Reading the interface of a minibinder against a cyanobacterial protein

A glutamate sits on a loop at the rim of this site, a negative charge amid valines, leucines and a proline. It belongs to our target, a putative restriction endonuclease domain-containing protein from Cyanophyceae.

Target sequence: MAGATRATITRDMPPPALVIEVVSPGEANRLRDYRYKHTEYAARAIAEYWIVDPETRQVTVCQWIEGQYEDTRLHGAEPIRSTVVPELTLTVDQLFAPGQE

Starting minibinder, 94 residues: MKKKKSKYIVFLFFNPGGVLPFFLFRFDPDDEKKIDYFSKIFKIIEKNVAKQLKKKYPNKKDKGKLKPYLKLLKKNFKLFLKLIKKYKKKLKKQ

Co-folded model of the target and the binder:
């Protein structure tokens, strides 16, 4: 049985394996994603958290290791590597490109 | 200071039985470019999850389990695309 249409992930639901956020402009939105959500998702033991930041054209991959996030900041031609999506073939430049290739 | 999170759309990819990893996408639909970034990422993730399913059930003709899981994956992808399209239209009418 899927009790899974709710936005709240509590009790019977397993935590998501991967959470992805795209950062909105403004200091409050950056603080939310880089600090508040970072702390919240680590406390929930969410295996992987991506902070996709179009303003700085950077992707931060946060991987839960031994009770805390280890962050990898990526930009340019650097590949995004994920333990949840292991066959990922995407660079930061490709993610932010306007077209699909 | 106030934290503004009421605009976020949360899409949960659900998989009864635990065969697939759960995904959560939180995005702010006020910028069409952000919607495009999520759409691109989700397409790639959907493709990768389909590969994982095929590895777990390598002979779908013999098992019959693979087809229902691929249908569920496609349904979740369709629902996400429908949601994205809705919010793109909302942005353009402003």
């Amino acid at each position: 049985m899927a009790g899974a249409t709710r936005a709240t992930i509590t009790r019977d639901m397993p935590p998501p394996a991967l959470v992805i956020e795209v950062v909105s402009p403004g200091e409050a939105n950056r603080l939310r994603d880089y600090r508040y959500k970072h702390t919240e998702y680590a406390a929930r033991a969410i295996a992987e958290y991506w902070i996709v930041d179009p303003e700085t054209r950077q992707v931060t991959v946060c991987q839960w290791i031994e009770g805390q996030y280890e962050d990898t900041r990526l930009h340019g031609a650097e590949p995004i590597r994920s333990t949840v999506v292991p066959e990922l073939t995407l660079t930061v430049d490709q993610l932010f490109a306007p077209g699909q290739e | 200071m106030k934290k503004k999170k009421s605009k976020y759309i949360v899409f949960l990819f659900f998989n009864p039985g635990g065969v697939l990893p759960f995904f959560l996408f939180r995005f702010d639909p006020d910028d069409e470019k952000k919607i495009d970034y999520f759409s691109k990422i989700f397409k790639i993730i959907e493709k990768n999850v389909a590969k994982q399913l095929k590895k777990k059930y390598p002979n779908k003709k013999d098992k019959g389990k693979l087809k229902p899981y691929l249908k569920l994956l496609k349904k979740n992808f369709k629902l996400f695309l429908k949601l994205i399209k809705k919010y793109k239209k909302k942005l353009k009418k402003q």

That glutamate is the target's Glu87, which forms a salt bridge with binder Lys55. The binder's first helix runs across hydrophobic target residues, while its second strand pairs with the target strand containing Leu18 and Ile20. All structures and outcomes here are computed predictions, untested by experiment.

Q: What does Lys40Arg do in the binder's first helix?

A: Computed binding stays about level. Lysine hydrogen bonds to the target backbone at Gln94, Leu95 and Ala97 and rests against Leu95. Arginine keeps the bonds to Leu95 and Ala97, so either long donor seems to serve. Lys40 stays.

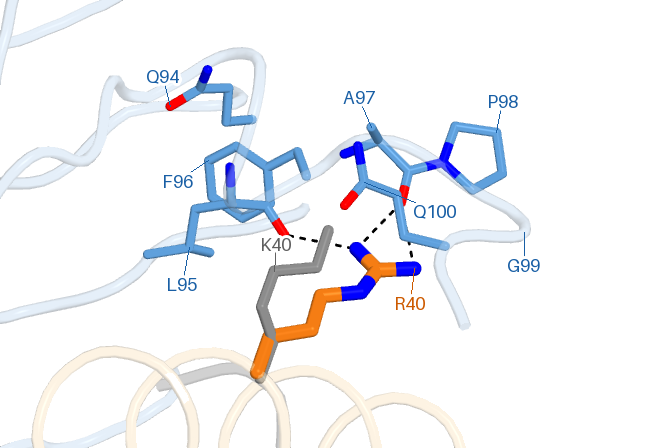
Lys40Arg, with the old side chain gray, the new one orange and target residues Gln94 to Gln100 blue. In every panel, a dashed line is a polar contact in that particular model; the description keeps to bonds found in a majority of the models.

Q: And Arg26Tyr, on the pairing strand?

A: It is predicted to be harmless, with no gain. Arginine has a salt bridge to target Glu21 and hydrogen bonds to Tyr41 and the Ile20 backbone, but lies near the positive Arg32 and Lys37. Tyrosine, in a shifted pose, simply leans on target Val19 and Glu21. Lost attraction and relieved repulsion may cancel. Arg26 remains.

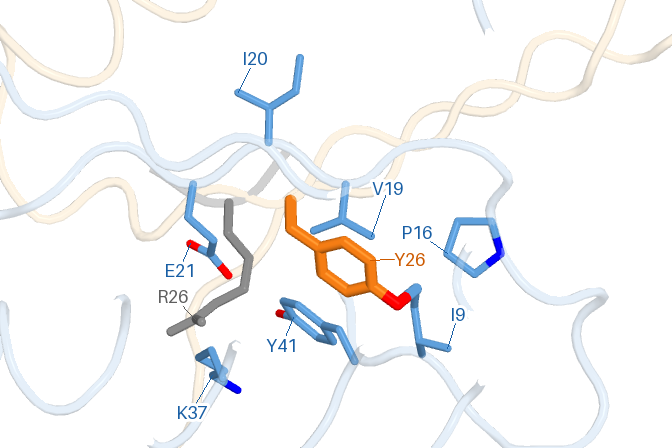
Arg26Tyr with target Val19, Glu21, Lys37 and Tyr41.

Q: How does Ile41Tyr fare in the first helix?

A: The modelled interaction gets weaker. Isoleucine nestles against target Ile20 and Leu95, where a larger ring with a polar tip may fit poorly. The design cannot be placed reliably on the target, so that is an inference, and the change is dropped.

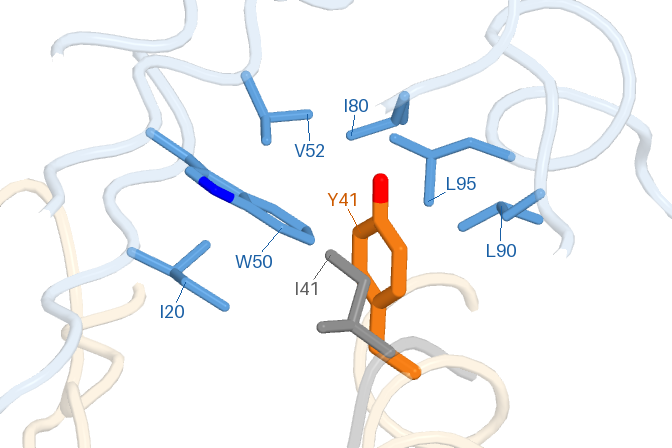
Ile41Tyr laid onto the earlier design's pose, with target Ile20, Trp50, Leu90 and Leu95.

Q: What about Ile45Trp, a turn further along?

A: Computed binding goes down. Isoleucine touches target Val85, whereas the tryptophan design has no dependable pose. The indole may be too bulky here, and we keep Ile45.

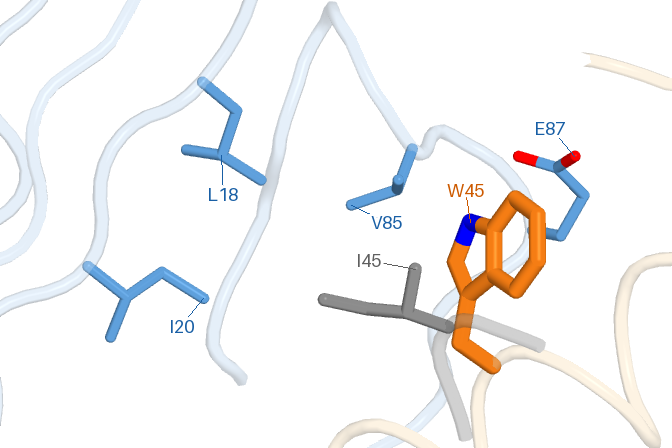
Ile45Trp with target Leu18, Ile20, Val85 and Glu87.

Q: What follows from Lys34Gln, early in the same helix?

A: The design is predicted to bind more tightly and becomes the best design so far. Both side chains contact target Val22 and hydrogen bond to Ser24. The pose shifts, but these contacts do not explain the gain.

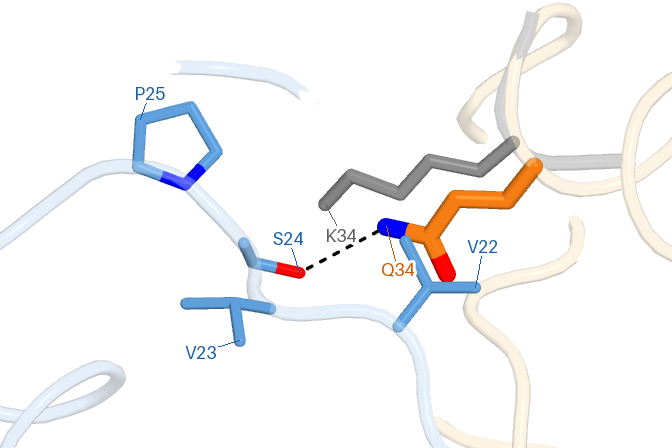
Lys34Gln with target Val22 to Pro25.

Q: Suppose we exchange one ring for another, with Tyr37His?

A: Computed binding goes down sharply. Tyrosine reaches from the helix to target Val22, Pro54 and Phe96, a hydrophobic patch that the smaller, more polar histidine probably covers poorly. No trustworthy complex emerges, and Tyr37 stays.

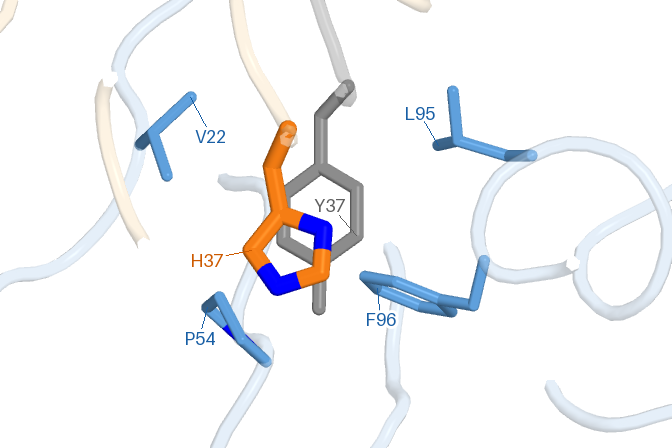
Tyr37His with target Val22, Pro54, Leu95 and Phe96.

Q: How does the strand respond to Phe23Tyr+Phe25Asn?

A: The modelled interaction gets much weaker, and the pose becomes uncertain. Binder Phe23 lies against target Leu18, Val84 and Val85, and binder Phe25 against target Ile20. Both changes bring polar groups to a greasy surface, a plausible cost, though we cannot divide the blame. Neither is kept.

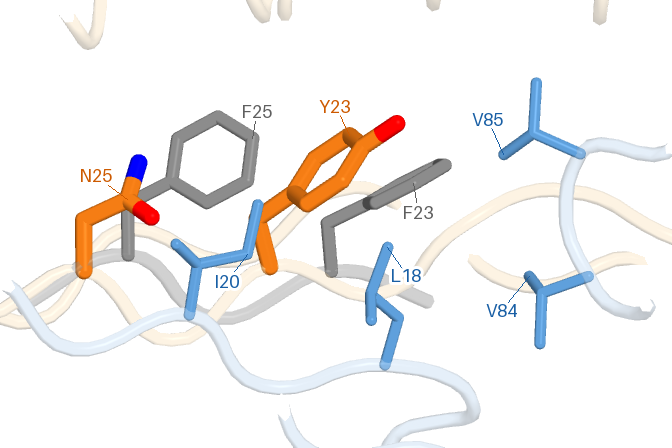
Phe23Tyr+Phe25Asn with target Leu18, Ile20, Val84 and Val85.

Q: What of Phe23Trp+Ile41Leu, on strand and helix together?

A: This design is predicted to bind far more weakly and is set aside. The original residues cover target Leu18, Val84, Val85, Ile20 and Leu95; their replacements yield no reliable placement. Both are still hydrophobic, so shape may matter at one position or both.

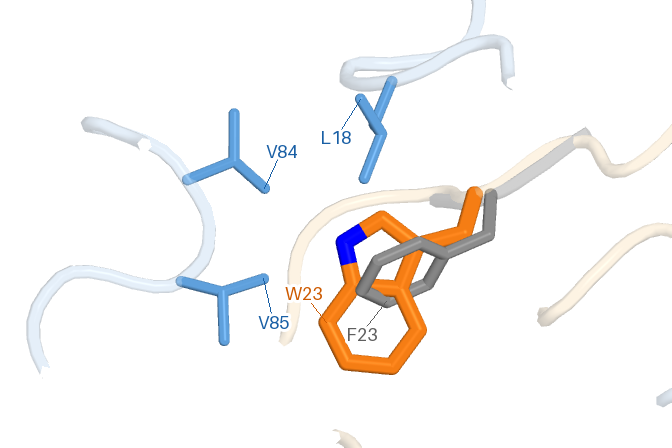
Phe23Trp with target Leu18, Val84 and Val85.

Q: What happens when Asn48Ala shortens a side chain on the first helix?

A: Computed binding goes up greatly, making this the best design so far. Asparagine touched target Val85 and hydrogen bonded to the Pro86 backbone. Alanine instead sits against target Glu87, as binder Lys51 now does, while binder Gln52 reaches target Val85 and bonds to the Glu87 backbone. A small, helix-favoring residue may let its neighbors settle onto the loop.

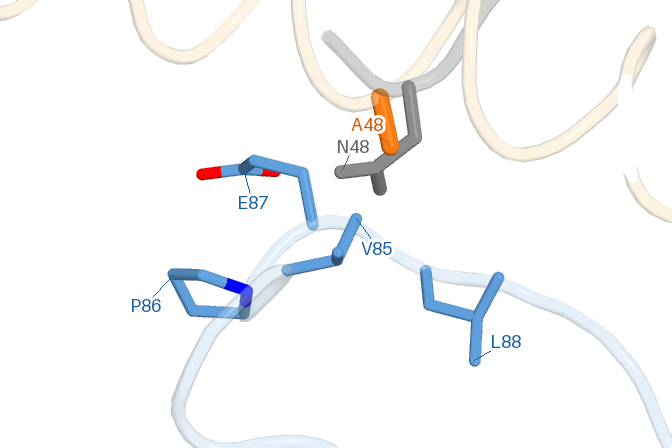
Asn48Ala with target Val85 to Leu88.

Q: Back on the strand, what does Arg26Lys do?

A: The modelled interaction hardly changes. Lysine keeps the backbone bond to target Ile20 and the contact with Glu21, but loses the salt bridge, and binder Gln34 loses its bond to target Ser24. Those lost links seem to count for little in this design. We continue with arginine.

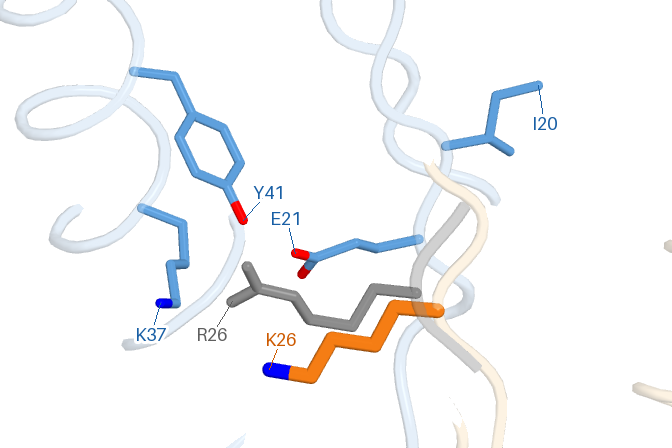
Arg26Lys with target Ile20, Glu21, Lys37 and Tyr41.

Q: Where does Phe22Tyr+Gln52Leu take us?

A: The pair is predicted to be harmful and is discarded. On the strand, tyrosine preserves phenylalanine's contacts with target Pro14 and Pro16 and its backbone bonds. On the helix, glutamine lay along target Val85 to Glu87, whereas leucine only grazes that loop and cannot make the side-chain hydrogen bond. Suspicion falls on Gln52Leu, though it is not tested alone.

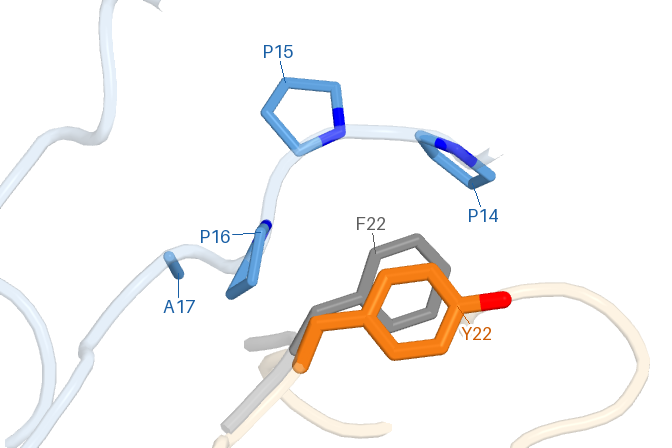
Phe22Tyr with target Pro14 to Ala17.

Q: What does Leu79Met do in the binder's second helix?

A: Computed binding is about the same. Leucine has no lasting contact with the target, and methionine merely brushes its Ala2 and Gly3. The change is not carried forward.

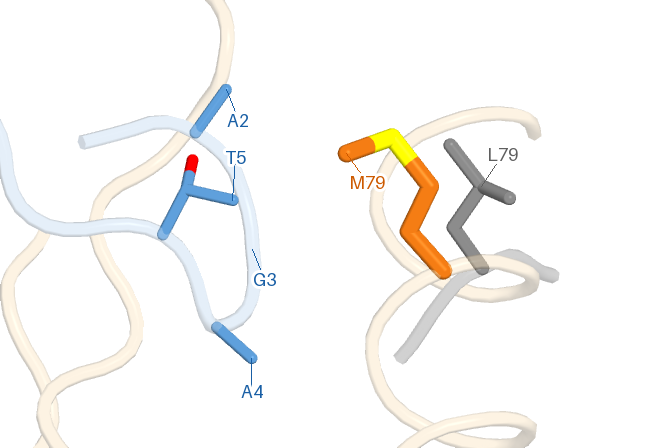
Leu79Met with target Ala2 to Thr5.

Q: How about Gln52Arg, in the first helix?

A: The design is predicted to bind much more weakly. Arginine gains a salt bridge to target Glu87, but its hydrogen bond moves from the Glu87 backbone to that of Val84. Binder Lys51 and Lys55 lose their hold on Glu87, and binder Phe22 loses a backbone bond to target Leu18. A new charge pair can apparently displace more than it adds, so Gln52 stays.

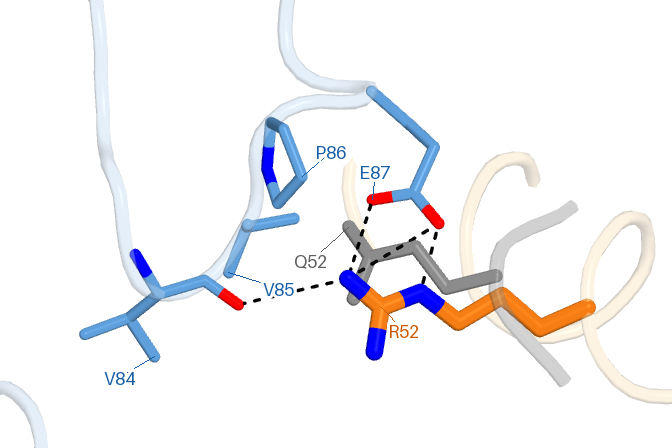
Gln52Arg with target Val84 to Glu87.

Q: And Asn76Ile, in the second helix?

A: It is predicted to be very harmful and is dropped. Asparagine makes no consistent contact with the target, yet with isoleucine the pose becomes unreliable. The contacts offer no explanation.

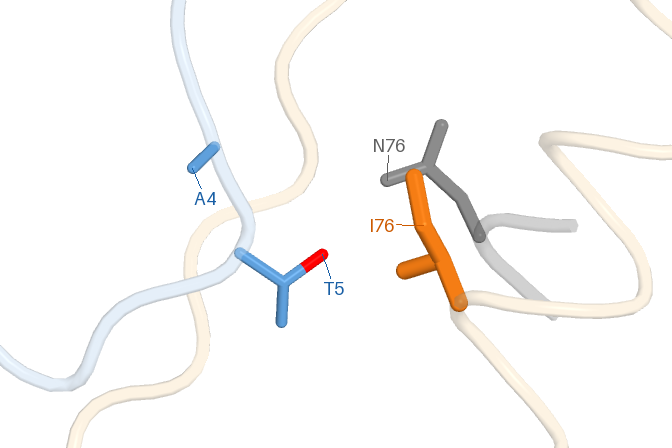
Asn76Ile with target Ala4 and Thr5.

Q: What comes of Pro21Gln, on the pairing strand?

A: The modelled interaction gets stronger, giving a new best design so far. Proline touched target Val84; glutamine touches Ala17. Binder Arg26 gains a backbone bond to target Val22 and a salt bridge to Asp33, and binder Phe27 meets Val22 too. Some contacts go, including binder Phe22's bond to target Leu18 and binder Phe38's contact with target Ile20. Removing proline's rigid ring may let the strand pair further along.

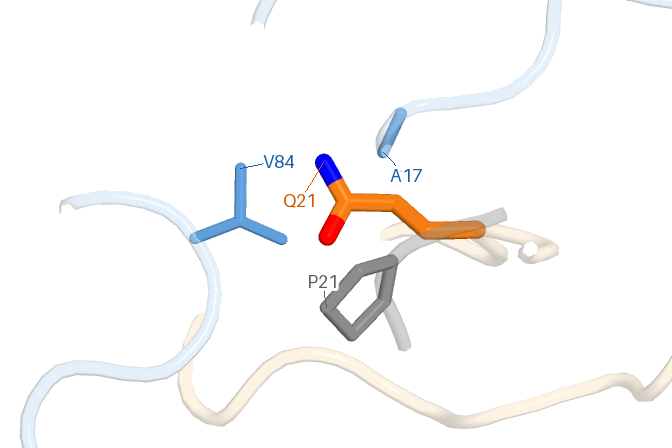
Pro21Gln with target Ala17 and Val84.

Q: What does Arg26Lys do in this setting?

A: Computed binding goes down. Lysine retains the backbone bonds and the salt bridge to target Glu21, but loses the bridge to Asp33, and binder Phe27 leaves target Val22. Arginine's broader, longer tip may matter once Asp33 is within reach, which would explain why the same change made little difference earlier. Arg26 is retained.

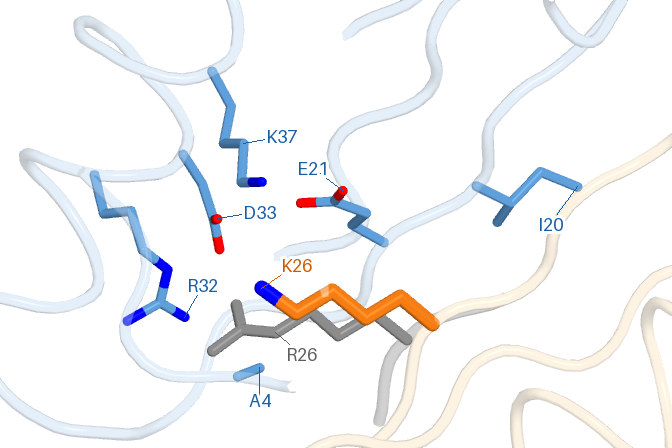
Arg26Lys with target Glu21, Arg32, Asp33 and Lys37.

Q: What do we get from Leu24Glu+Leu72Ile, on the strand and second helix?

A: The pair is predicted to be helpful, and both are kept. Like leucine, glutamate lies against target Pro16 and Val19 and makes backbone bonds to Leu18 and Ile20. Neither residue at binder position 72 holds a target contact. Binder Tyr37 regains target Val22, while binder Arg26 loses target Asp33 and trades proximity to Arg32 for Lys37. These shifts do not clearly explain the gain, and neither change can claim it alone.

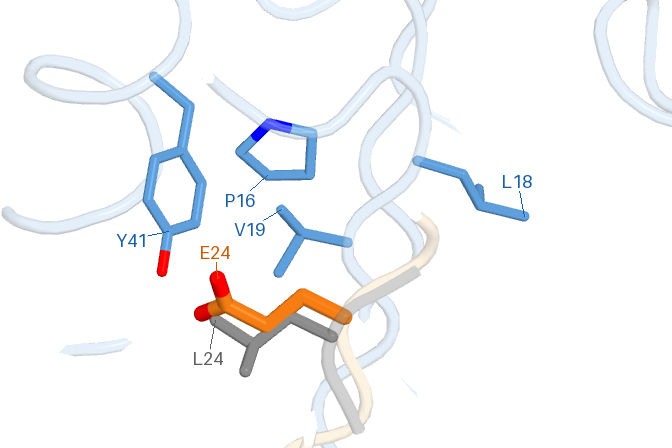
Leu24Glu with target Pro16, Leu18, Val19 and Tyr41.

The best design overall carries Pro21Gln+Leu24Glu+Lys34Gln+Asn48Ala+Leu72Ile. Its interface is modelled with confidence, and it is predicted to bind far more tightly than the start.

Final sequence: MKKKKSKYIVFLFFNPGGVLQFFEFRFDPDDEKQIDYFSKIFKIIEKAVAKQLKKKYPNKKDKGKLKPYLKILKKNFKLFLKLIKKYKKKLKKQ

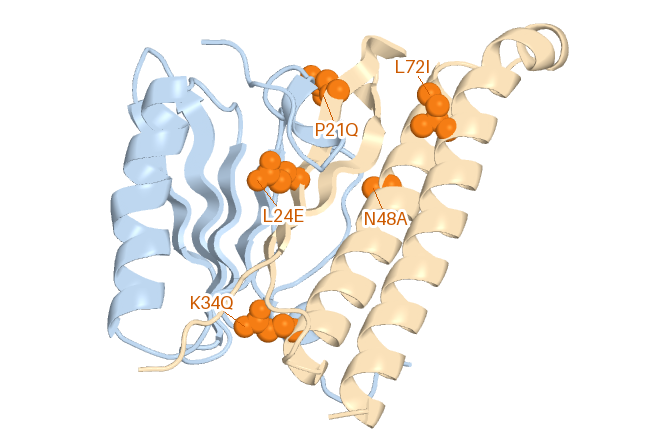
The final complex, with the target pale blue, the binder pale orange and the side chains that differ from the start as orange spheres.

So what does this target want? The predictions favor a binder strand, positions 22 to 26, whose backbone pairs with the target from Ala17 to Val22, with glutamine preferred to proline just before it. Arginine is a sound choice at binder position 26, though its advantage depends on context. The target's hydrophobic surface is covered by binder Phe23, Phe25, Tyr37 and Ile41, and every design that altered these, or Ile45, lost computed binding. Added bulk or polarity there looks best avoided.

Along the binder helix, the predictions favor glutamine at 34 and accept lysine or arginine at 40. Around target Glu87 they favor a small alanine at binder position 48, a glutamine at 52 that bonds to the loop's backbone, and lysines at 51 and 55 to meet the charge, without an arginine at 52 competing for it.